Worked problems in nanobody design against a bacterial histidine phosphatase family protein

Target, histidine phosphatase family protein (the sequence may be one domain of it): MKTVLLLRHAKSSWDQPHLPDPLRPLDPRGRRAAPRMGDYMARAGLIPHRVLCSPARRAVETWELVSTYLGDSVRFEITQDLYDASPGGLLAILQHLPHEEDTVLLVGHNPTFEELASALAGGGRTESMAELARKYPTGALAVIDFSVGGWPDVREGAGYLRDFIRPRSLKP
Starting nanobody, numbered sequentially along the chain: QVQLQESGGGLVQAGGSLRLSCAASGSISKFYLMTWYRQAPGKQREWVATMFFDGRTFYASSVEGRFTLSRDNAKNTVYLQMNSLKPEDTAVYYCNLTQLSTEYWGQGTQVTVSS

Structure prediction before any mutation:
Amino acid sequence: MKTVLLLRHAKSSWDQPHLPDPLRPLDPRGRRAAPRMGDYMARAGLIPHRVLCSPARRAVETWELVSTYLGDSVRFEITQDLYDASPGGLLAILQHLPHEEDTVLLVGHNPTFEELASALAGGGRTESMAELARKYPTGALAVIDFSVGGWPDVREGAGYLRDFIRPRSLKP
Amino acid sequence: QVQLQESGGGLVQAGGSLRLSCAASGSISKFYLMTWYRQAPGKQREWVATMFFDGRTFYASSVEGRFTLSRDNAKNTVYLQMNSLKPEDTAVYYCNLTQLSTEYWGQGTQVTVSS
């Protein structure tokens, strides 16, 4: 079984409109929300073997706040692909992951994450599928399982959406 | 703890050049962002330029084309080359190096551009 975790970066600030987009930081709301998601992931046993993260400041800050809950053994990598790749480009990256790694976390952006989650999930829990279809808000986490022998078999429609978690659904 | 020491400031006439250095007490290859800020008297601190870990650079519009970021990993030093200096560039310049979200600041170096 392979599991893909898709975390959209937490809420970011627009208070500095002259900053280039990759440098925009989290706002205070996003800084509060990311630790709650990290705590949830730890308690739910959603511990990735590898994290691929957009170089955008808002994504890196999201990961750092989440990571304090996940221990020291998680492999972390920043890659430009999480900032500007298409859903198909990200799928190709997933298909080349090491066989021994069963769980990957991507930290990135919409619309790509909404499109990728929708394309991968061929089915899922009824409420999770409905929530994904409505909106993929900042800080939300999609949990997608694949009953496959290896990453090359991760394909459109092959996934089961186990959960879709929004920060607002998590208690402080 | 990483300590940062800026140098290279001073007095220069308009149209002149200076190179600021930010020497780190440890390896700079681990830093995600390498940034210069400046603060003129009575003003808020403003962003000047940032280099990402992968070498991409971004500049404030007021300095673009005149200032250039670079680094030397062997010397653990980040540089800001400042050309075509104007009196409005007069400020204390601060180095900021970020490892993920942990930030390290220098104490600043004064740049004064006379007309």
């Amino acid at each position: 079984m392979k599991t893909v975790l898709l975390l959209r970066h937490a809420k970011s600030s627009w208070d500095q409109p002259h900053l280039p987009d990759p440098l925009r930081p989290l706002d205070p709301r996003g800084r509060r929300a990311a630790p709650r998601m990290g705590d949830y992931m730890a308690r739910a046993g959603l511990i990735p073997h590898r994290v691929l993260c957009s170089p955008a400041r808002r994504a890196v800050e999201t990961w750092e706040l989440v990571s304090t809950y996940l221990g020291d053994s998680v492999r972390f990598e920043i890659t430009q692909d999480l900032y500007d790749a298409s859903p198909g480009g990200l799928l190709a990256i997933l298909q080349h992951l090491p066989h021994e790694e069963d769980t990957v976390l991507l930290v990135g952006h919409n619309p790509t994450f909404e499109e990728l989650a929708s394309a991968l999930a061929g089915g899922g829990r009824t409420e999770s599928m409905a929530e994904l279809a409505r909106k993929y808000p900042t800080g939300a986490l999609a949990v997608i399982d694949f009953s496959v022998g290896g990453w090359p078999d991760v394909r459109e429609g092959a996934g089961y959406l186990r959960d879709f978690i929004r920060p607002r659904s998590l208690k402080p | 703890q990483v300590q940062l020491q800026e140098s290279g400031g001073g007095l220069v006439q308009a149209g002149g050049s200076l190179r600021l250095s930010c020497a780190a007490s440890g390896s700079i290859s681990k830093f995600y962002l390498m940034t210069w800020y400046r603060q003129a008297p009575g003003k808020q601190r403003e962003w000047v330029a940032t280099m990402f870990f992968d070498g991409r650079t971004f500049y404030a519009s007021s300095v673009e084309g005149r200032f250039t970021l670079s680094r030397d990993n062997a010397k653990n030093t980040v540089y800001l080359q400042m050309n075509s200096l104007k009196p409005e560039d007069t400020a204390v310049y601060y180095c900021n190096l970020t490892q993920l979200s942990t930030e390290y600041w220098g104490q600043g170096t004064q740049v004064t551009v006379s007309s």
Every structure and every effect on binding given here is computed, taken from how a structure prediction model scores the interface, and none has been measured.

1. Problem: Tyr32 lies in CDR1 of the nanobody. What does the substitution Tyr32Leu do to the starting design, which is the first running best?
Solution: Tyr32Leu is predicted to be deleterious, so the starting design stays the running best. There, Tyr32 hydrogen-bonds to the backbone of target Pro55 and Arg57, and its ring rests against Pro55, Val60 and Ile78. The model finds no reliable placement for the variant, so leucine's own contacts are unknown. A likely reason is that leucine, though greasy, has no hydroxyl with which to replace the hydrogen bonds.

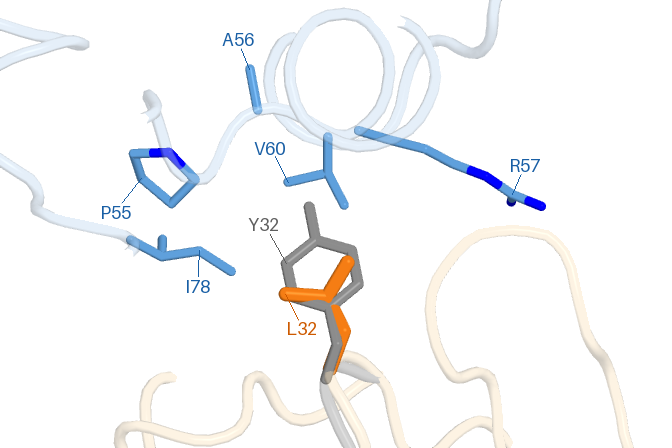
Close-up of Tyr32Leu, with the old side chain gray, the new one orange, and target residues Pro55, Ala56, Arg57, Val60 and Ile78 blue. In every panel, a dashed line is a polar contact in that particular model; a bond that most other predictions lack is treated as absent in the text.

2. Problem: Three substitutions enter the running best together: Asp54Asn in CDR2, and Ser101Ala and Glu103Tyr in CDR3. How does the combined variant compare?
Solution: Its predicted affinity is lower, and the running best is unchanged. Before the change, Asp54 has no steady partner on the target. Ser101 hydrogen-bonds to target Glu64 through both backbone and side chain, and Glu103 forms a salt bridge with target Arg57. The variant's pose is too uncertain to read. Neither alanine nor tyrosine carries a charge or can restore that salt bridge, which probably matters, but with three changes at once no single one can be blamed.

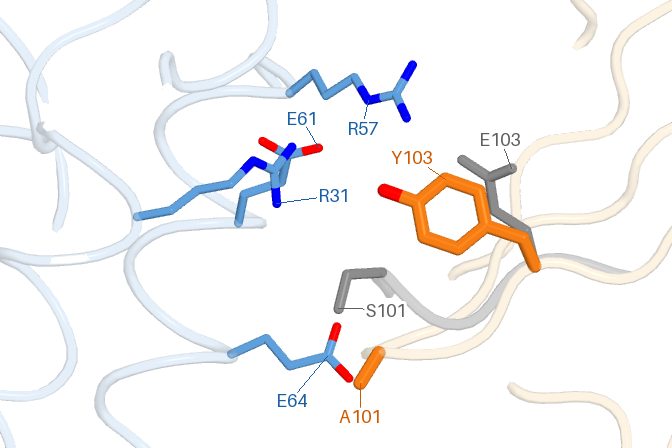
Close-up of Ser101Ala and Glu103Tyr, with target residues Arg31, Arg57, Glu61 and Glu64.

3. Problem: Leu33, also in CDR1, becomes a larger aromatic residue in Leu33Phe. Does the running best gain or lose by it?
Solution: Neither, as the substitution is predicted to be neutral and is not carried forward. Leu33 makes only slight contact with target Leu23 and Arg57, whereas Phe33 sits firmly against Arg57, Val60 and Glu61 on a target helix. The whole pose shifts as well: Phe52 gains contact with Arg57 and Phe53 with Val60, while Tyr32 loses its hydrogen bond to the Pro55 backbone and its contact with Ile78, and Thr50 leaves Leu23. Plausibly, the gains and losses roughly cancel.

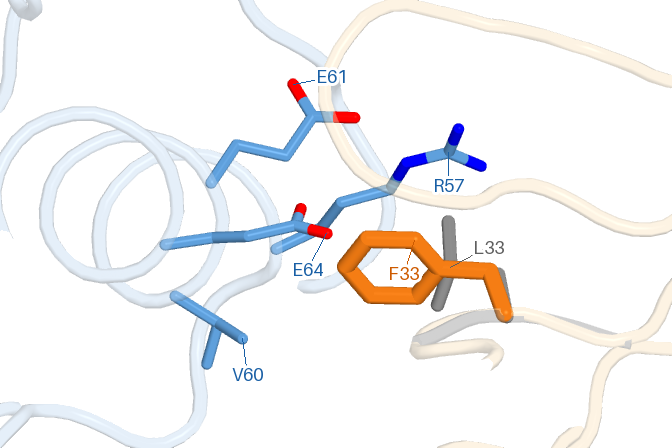
Close-up of Leu33Phe, with target residues Arg57, Val60, Glu61 and Glu64.

4. Problem: Back at position 32 of the running best, what follows from Tyr32Ser, which keeps a hydroxyl but discards the ring?
Solution: The model again expects weaker binding; the variant is predicted to be deleterious and is set aside. The tyrosine it replaces combines hydrogen bonds to the backbone of target Pro55 and Arg57 with packing on Pro55, Val60 and Ile78. No dependable pose emerges for the serine version. Serine is probably too small to cover those greasy target residues, whatever its hydroxyl does.

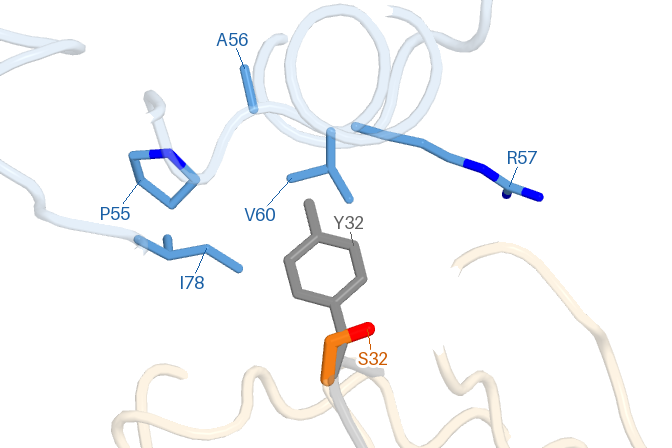
Close-up of Tyr32Ser, with target residues Pro55, Ala56, Arg57, Val60 and Ile78.

5. Problem: Tyr32Phe is the complementary test, keeping the ring and removing only the hydroxyl. Is the ring enough?
Solution: Apparently not, since predicted affinity is lower and the running best stands. Phenylalanine could in principle still pack on target Pro55, Val60 and Ile78, but it cannot make the side-chain hydrogen bonds to the backbone of Pro55 and Arg57. The interface is not confidently modelled, so what remains of the packing is unknown. Taken with the leucine and serine variants, this suggests that tyrosine's ring and hydroxyl are both needed in this pose.

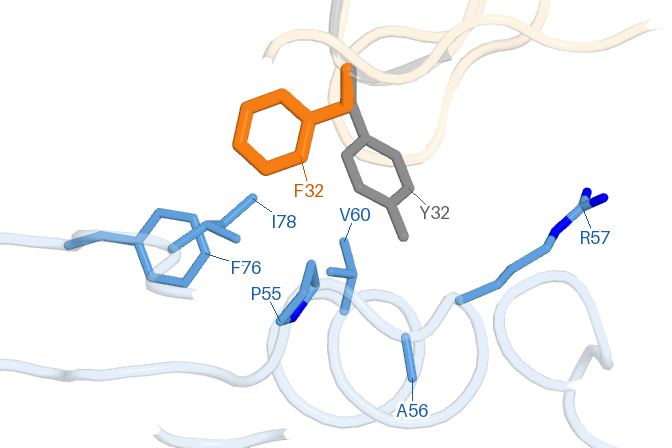
Close-up of Tyr32Phe, with target residues Pro55, Ala56, Arg57, Val60, Phe76 and Ile78.

6. Problem: Now Tyr32Phe is joined by Phe58Tyr in CDR2 and Ser101Trp in CDR3. How does this triple variant fare against the running best?
Solution: It is predicted to be deleterious, and nothing is carried forward. In the running best, Phe58 packs on target Pro20 and Pro22, and Ser101 hydrogen-bonds to Glu64. The variant yields no pose firm enough to show what replaces these contacts. Tyr32Phe is deleterious by itself, so the lost hydroxyl probably contributes here too. The separate effects of Phe58Tyr and Ser101Trp cannot be told from this result.

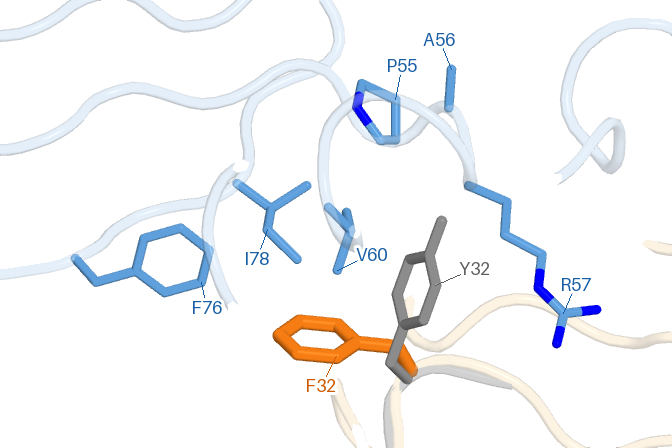
Close-up of Tyr32Phe in the triple variant, with target residues Pro55, Ala56, Arg57, Val60, Phe76 and Ile78.

7. Problem: Phe53 sits in CDR2. What is the effect of Phe53Pro on the running best?
Solution: Predicted affinity falls, and the substitution is rejected. Phe53 packs on target Ile78, a greasy residue in a strand. With proline the model gives no clear binding arrangement. The likely cause is the loss of a large aromatic surface, for which proline's small ring is a poor substitute.

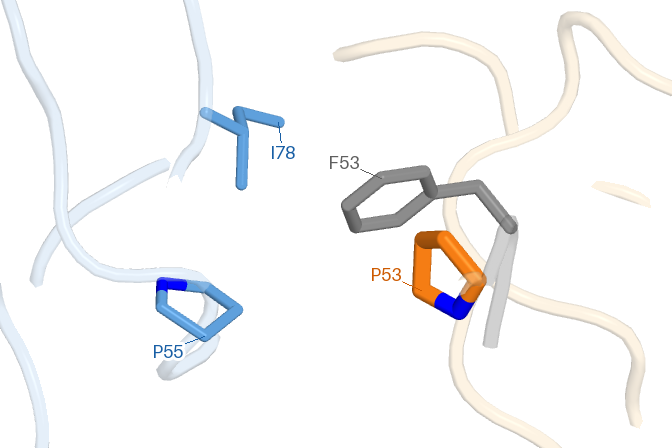
Close-up of Phe53Pro, with target residues Pro55 and Ile78.

8. Problem: Two CDR1 substitutions, Phe31Leu and Leu33Phe, are combined with Phe58Tyr in CDR2. What happens to the running best?
Solution: The combination is predicted to be strongly beneficial and becomes the new running best, carrying all three substitutions. Leu31 now packs on target Glu64 and Phe76, where Phe31 had no steady contact. Phe33 meets Arg57, Val60 and Glu61, and Tyr58 packs on Pro22 and Leu23 instead of Pro20 and Pro22. The pose shifts: Ser29 gains a hydrogen bond to Glu64, Phe52 reaches Arg57 and Phe53 reaches Val60, while Tyr32 gives up its hydrogen bond to the Pro55 backbone and its packing on Val60 and Ile78. Leu33Phe alone is predicted to be neutral, so the gain seems to need Phe31Leu, Phe58Tyr or the combination; which of these is unresolved.

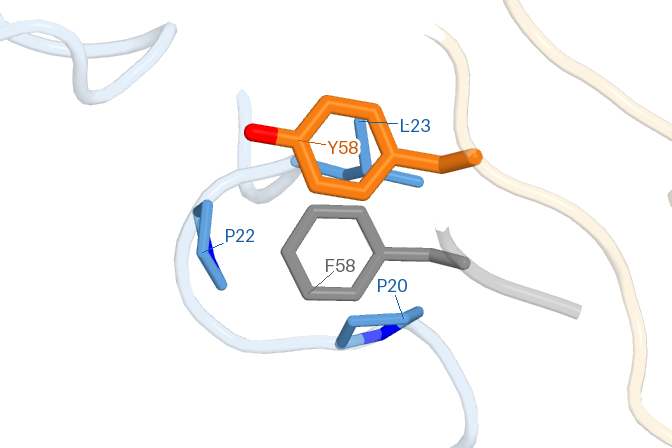
Close-up of Phe58Tyr, with target residues Pro20, Pro22 and Leu23.

9. Problem: In CDR3 of the new running best, Gln99Asp swaps a neutral polar side chain for a negatively charged one. With what result?
Solution: The substitution is predicted to be strongly deleterious, and Gln99 is kept. Gln99 makes only marginal contact with target Glu64, so little packing is at stake. The aspartate variant has no trustworthy pose. A reasonable inference is that a new negative charge close to the negative Glu64 is repelled.

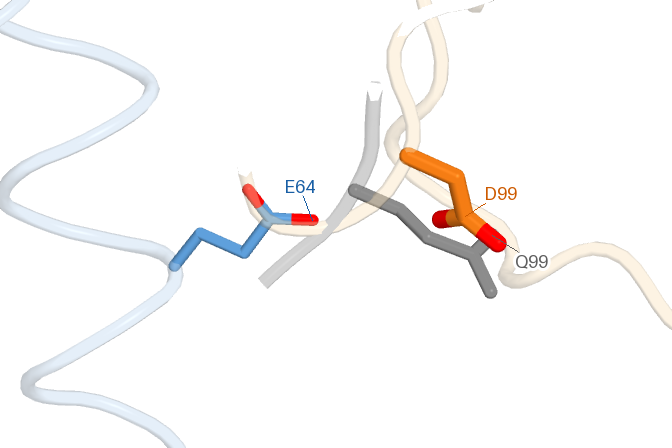
Close-up of Gln99Asp, with target residue Glu64.

10. Problem: Glu103Asp, in CDR3, shortens an acidic side chain while keeping its charge. Does that alter the running best?
Solution: Yes, the variant is predicted to be beneficial and is carried forward. The contacts do not explain why: in this pose neither Glu103 nor Asp103 has a steady partner on the target, and no other contact is seen to change. The gain is best accepted as a prediction without a visible cause.

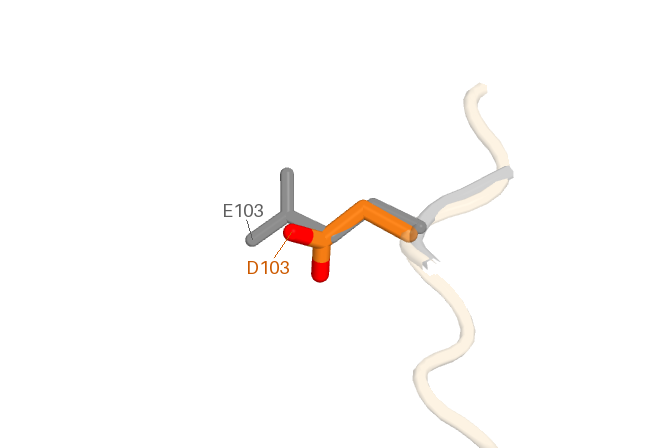
Close-up of Glu103Asp, with no target residue close enough to be drawn.

11. Problem: Leu31Trp in CDR1 is combined with Phe53Tyr and Asp54Val in CDR2. How does the running best respond?
Solution: Badly, for predicted affinity is far lower and all three substitutions are dropped. In the running best, Leu31 packs on target Glu64 and Phe76, Phe53 on Val60, Phe76 and Ile78, and Asp54 just brushes Ile78. The variant's interface cannot be read with confidence. Tryptophan's extra bulk may not fit where leucine does, but the three effects were never separated.

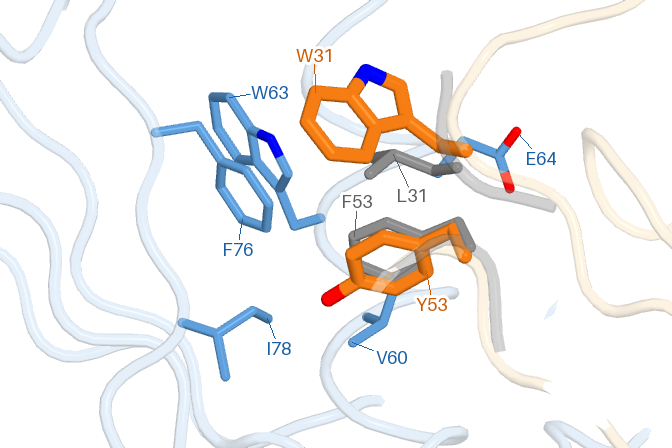
Close-up of Leu31Trp and Phe53Tyr, with target residues Val60, Trp63, Glu64, Phe76 and Ile78.

12. Problem: Thr98Ser, in CDR3, removes a methyl group and keeps the hydroxyl. Does the running best notice?
Solution: Hardly, as the variant is predicted to be neutral and the running best keeps Thr98. Both threonine and serine hydrogen-bond to target Arg57, which fits the unchanged outcome. Asp103 also gains a salt bridge with target Arg31, yet this brings no predicted improvement.

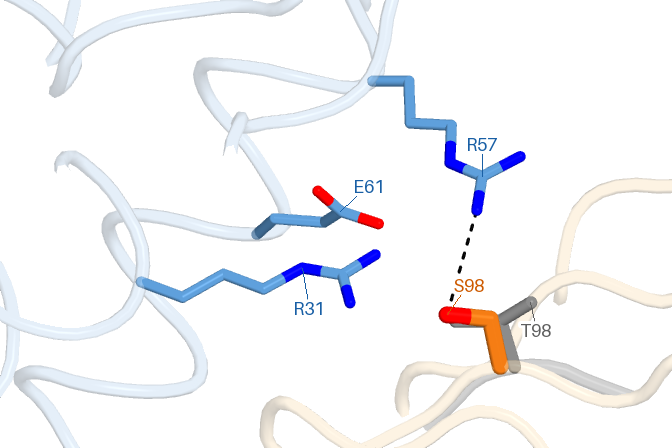
Close-up of Thr98Ser, with target residues Arg31, Arg57 and Glu61.

13. Problem: Phe52Tyr adds a hydroxyl to an aromatic residue in CDR2. What does it do for the running best?
Solution: Predicted affinity is higher, and Tyr52 joins the running best. Like Phe52, it packs on target Leu23 and Arg57, but it also hydrogen-bonds to the backbone of Pro22, Pro55 and Arg57. Some contacts disappear: Ser29 with Glu64, Phe53 with Val60, and Arg56 with the Pro55 backbone. The added hydroxyl probably outweighs them by supplying polar contacts without costing the ring.

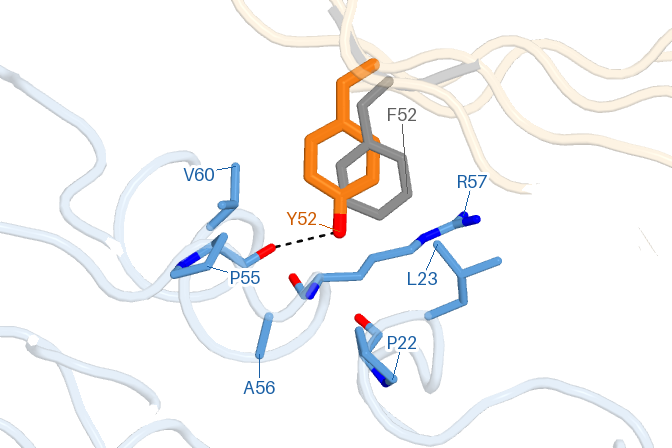
Close-up of Phe52Tyr, with target residues Pro22, Leu23, Pro55, Ala56, Arg57 and Val60.

14. Problem: What does Thr102Glu, which places a negative charge in CDR3, do to the running best?
Solution: It is predicted to be neutral, and Thr102 remains. Neither threonine nor glutamate holds a steady contact with the target, which probably explains the indifference. The one visible change is that Ser101 no longer packs on target Leu65.

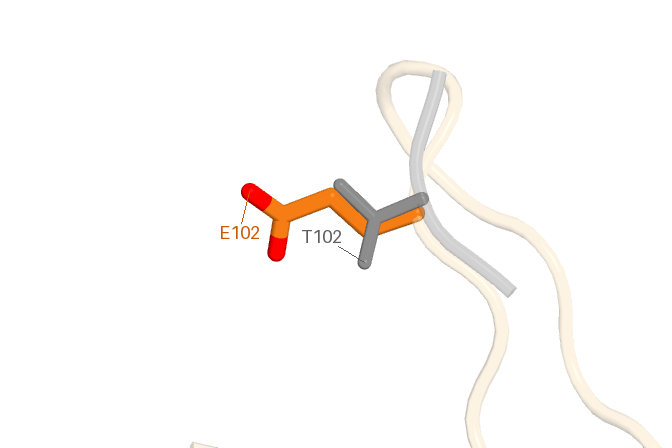
Close-up of Thr102Glu, with no target residue close enough to be drawn.

15. Problem: Phe33Ile replaces the CDR1 aromatic with a smaller, branched greasy residue. Can the running best spare the ring?
Solution: The prediction says no: the variant is deleterious and Phe33 stays. Phe33 packs on target Arg57, Val60 and Glu61, whereas Ile33 keeps only Arg57. Ser29 regains a hydrogen bond to Glu64 and Leu31 gains contact with Phe76, but Ser101 loses Leu65. Isoleucine is probably too small to cover the same stretch of helix.

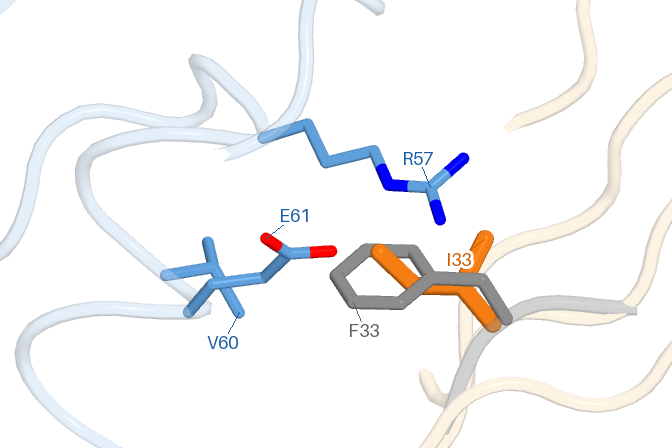
Close-up of Phe33Ile, with target residues Arg57, Val60 and Glu61.

16. Problem: Ser101Gly removes a CDR3 side chain altogether. What becomes of the running best?
Solution: The substitution is predicted to be beneficial and is carried forward. Ser101 packs on target Arg31 and Leu65; Gly101 instead hydrogen-bonds to Arg31 through its backbone. Asp103 gains a salt bridge with Arg31, while Tyr58 loses Pro22. Removing the side chain may let the backbone come closer. The salt bridge is unlikely to be the whole reason, since it also appears with Thr98Ser, without predicted gain.

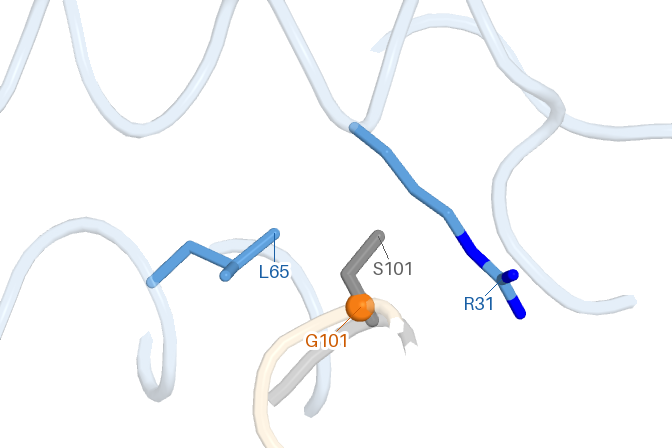
Close-up of Ser101Gly, with target residues Arg31 and Leu65.

The last variant is the overall best, differing from the start by Phe31Leu, Leu33Phe, Phe52Tyr, Phe58Tyr, Ser101Gly and Glu103Asp. It is predicted to bind far better than the starting design.

Final nanobody: QVQLQESGGGLVQAGGSLRLSCAASGSISKLYFMTWYRQAPGKQREWVATMYFDGRTYYASSVEGRFTLSRDNAKNTVYLQMNSLKPEDTAVYYCNLTQLGTDYWGQGTQVTVSS

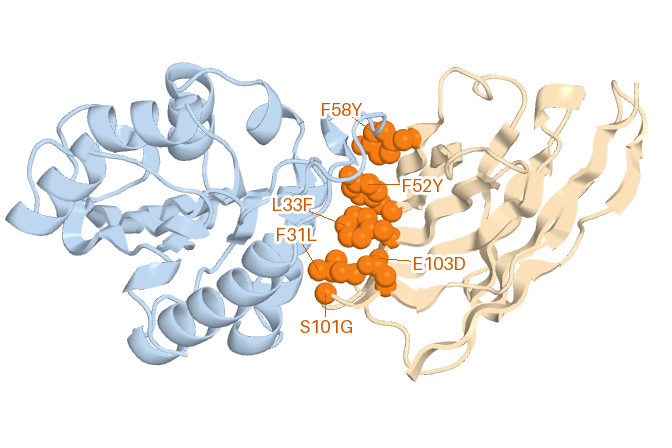
The whole final complex, with the target pale blue, the binder pale orange, and the side chains that differ from the start shown as orange spheres.

What this target wants from a binder, as far as the predictions go, is aromatic and greasy cover with well-placed polar groups. At position 33 they favor phenylalanine against target Arg57, Val60 and Glu61, with isoleucine too small. At position 52 they favor tyrosine, whose ring packs on Leu23 and Arg57 while its hydroxyl bonds to the target's backbone. Position 53 favors a large aromatic: phenylalanine packs on Phe76 and Ile78, proline is deleterious, and tyrosine was tried only in a failed combination.

Leucine at 31 and tyrosine at 58 belong to the strongest combination, but their separate worth is unproven, and Phe58Tyr also appears in a failed one. Tyr32 tolerates no tested replacement in the starting pose; after the shift it loses most of its contacts, and it was not tested again.

In CDR3, the predictions favor a small hydroxyl residue at 98 to bond with target Arg57, glycine at 101, and aspartate at 103, which can pair with the positive Arg31. Alanine and tryptophan at 101 failed only alongside other changes. Position 102 appears tolerant. The clearest thing to avoid is a negative charge at 99, near target Glu64. Trp47, in the framework, packs on Leu19, Pro20 and Leu23 in the final design; it was never varied, so keeping it is the cautious choice.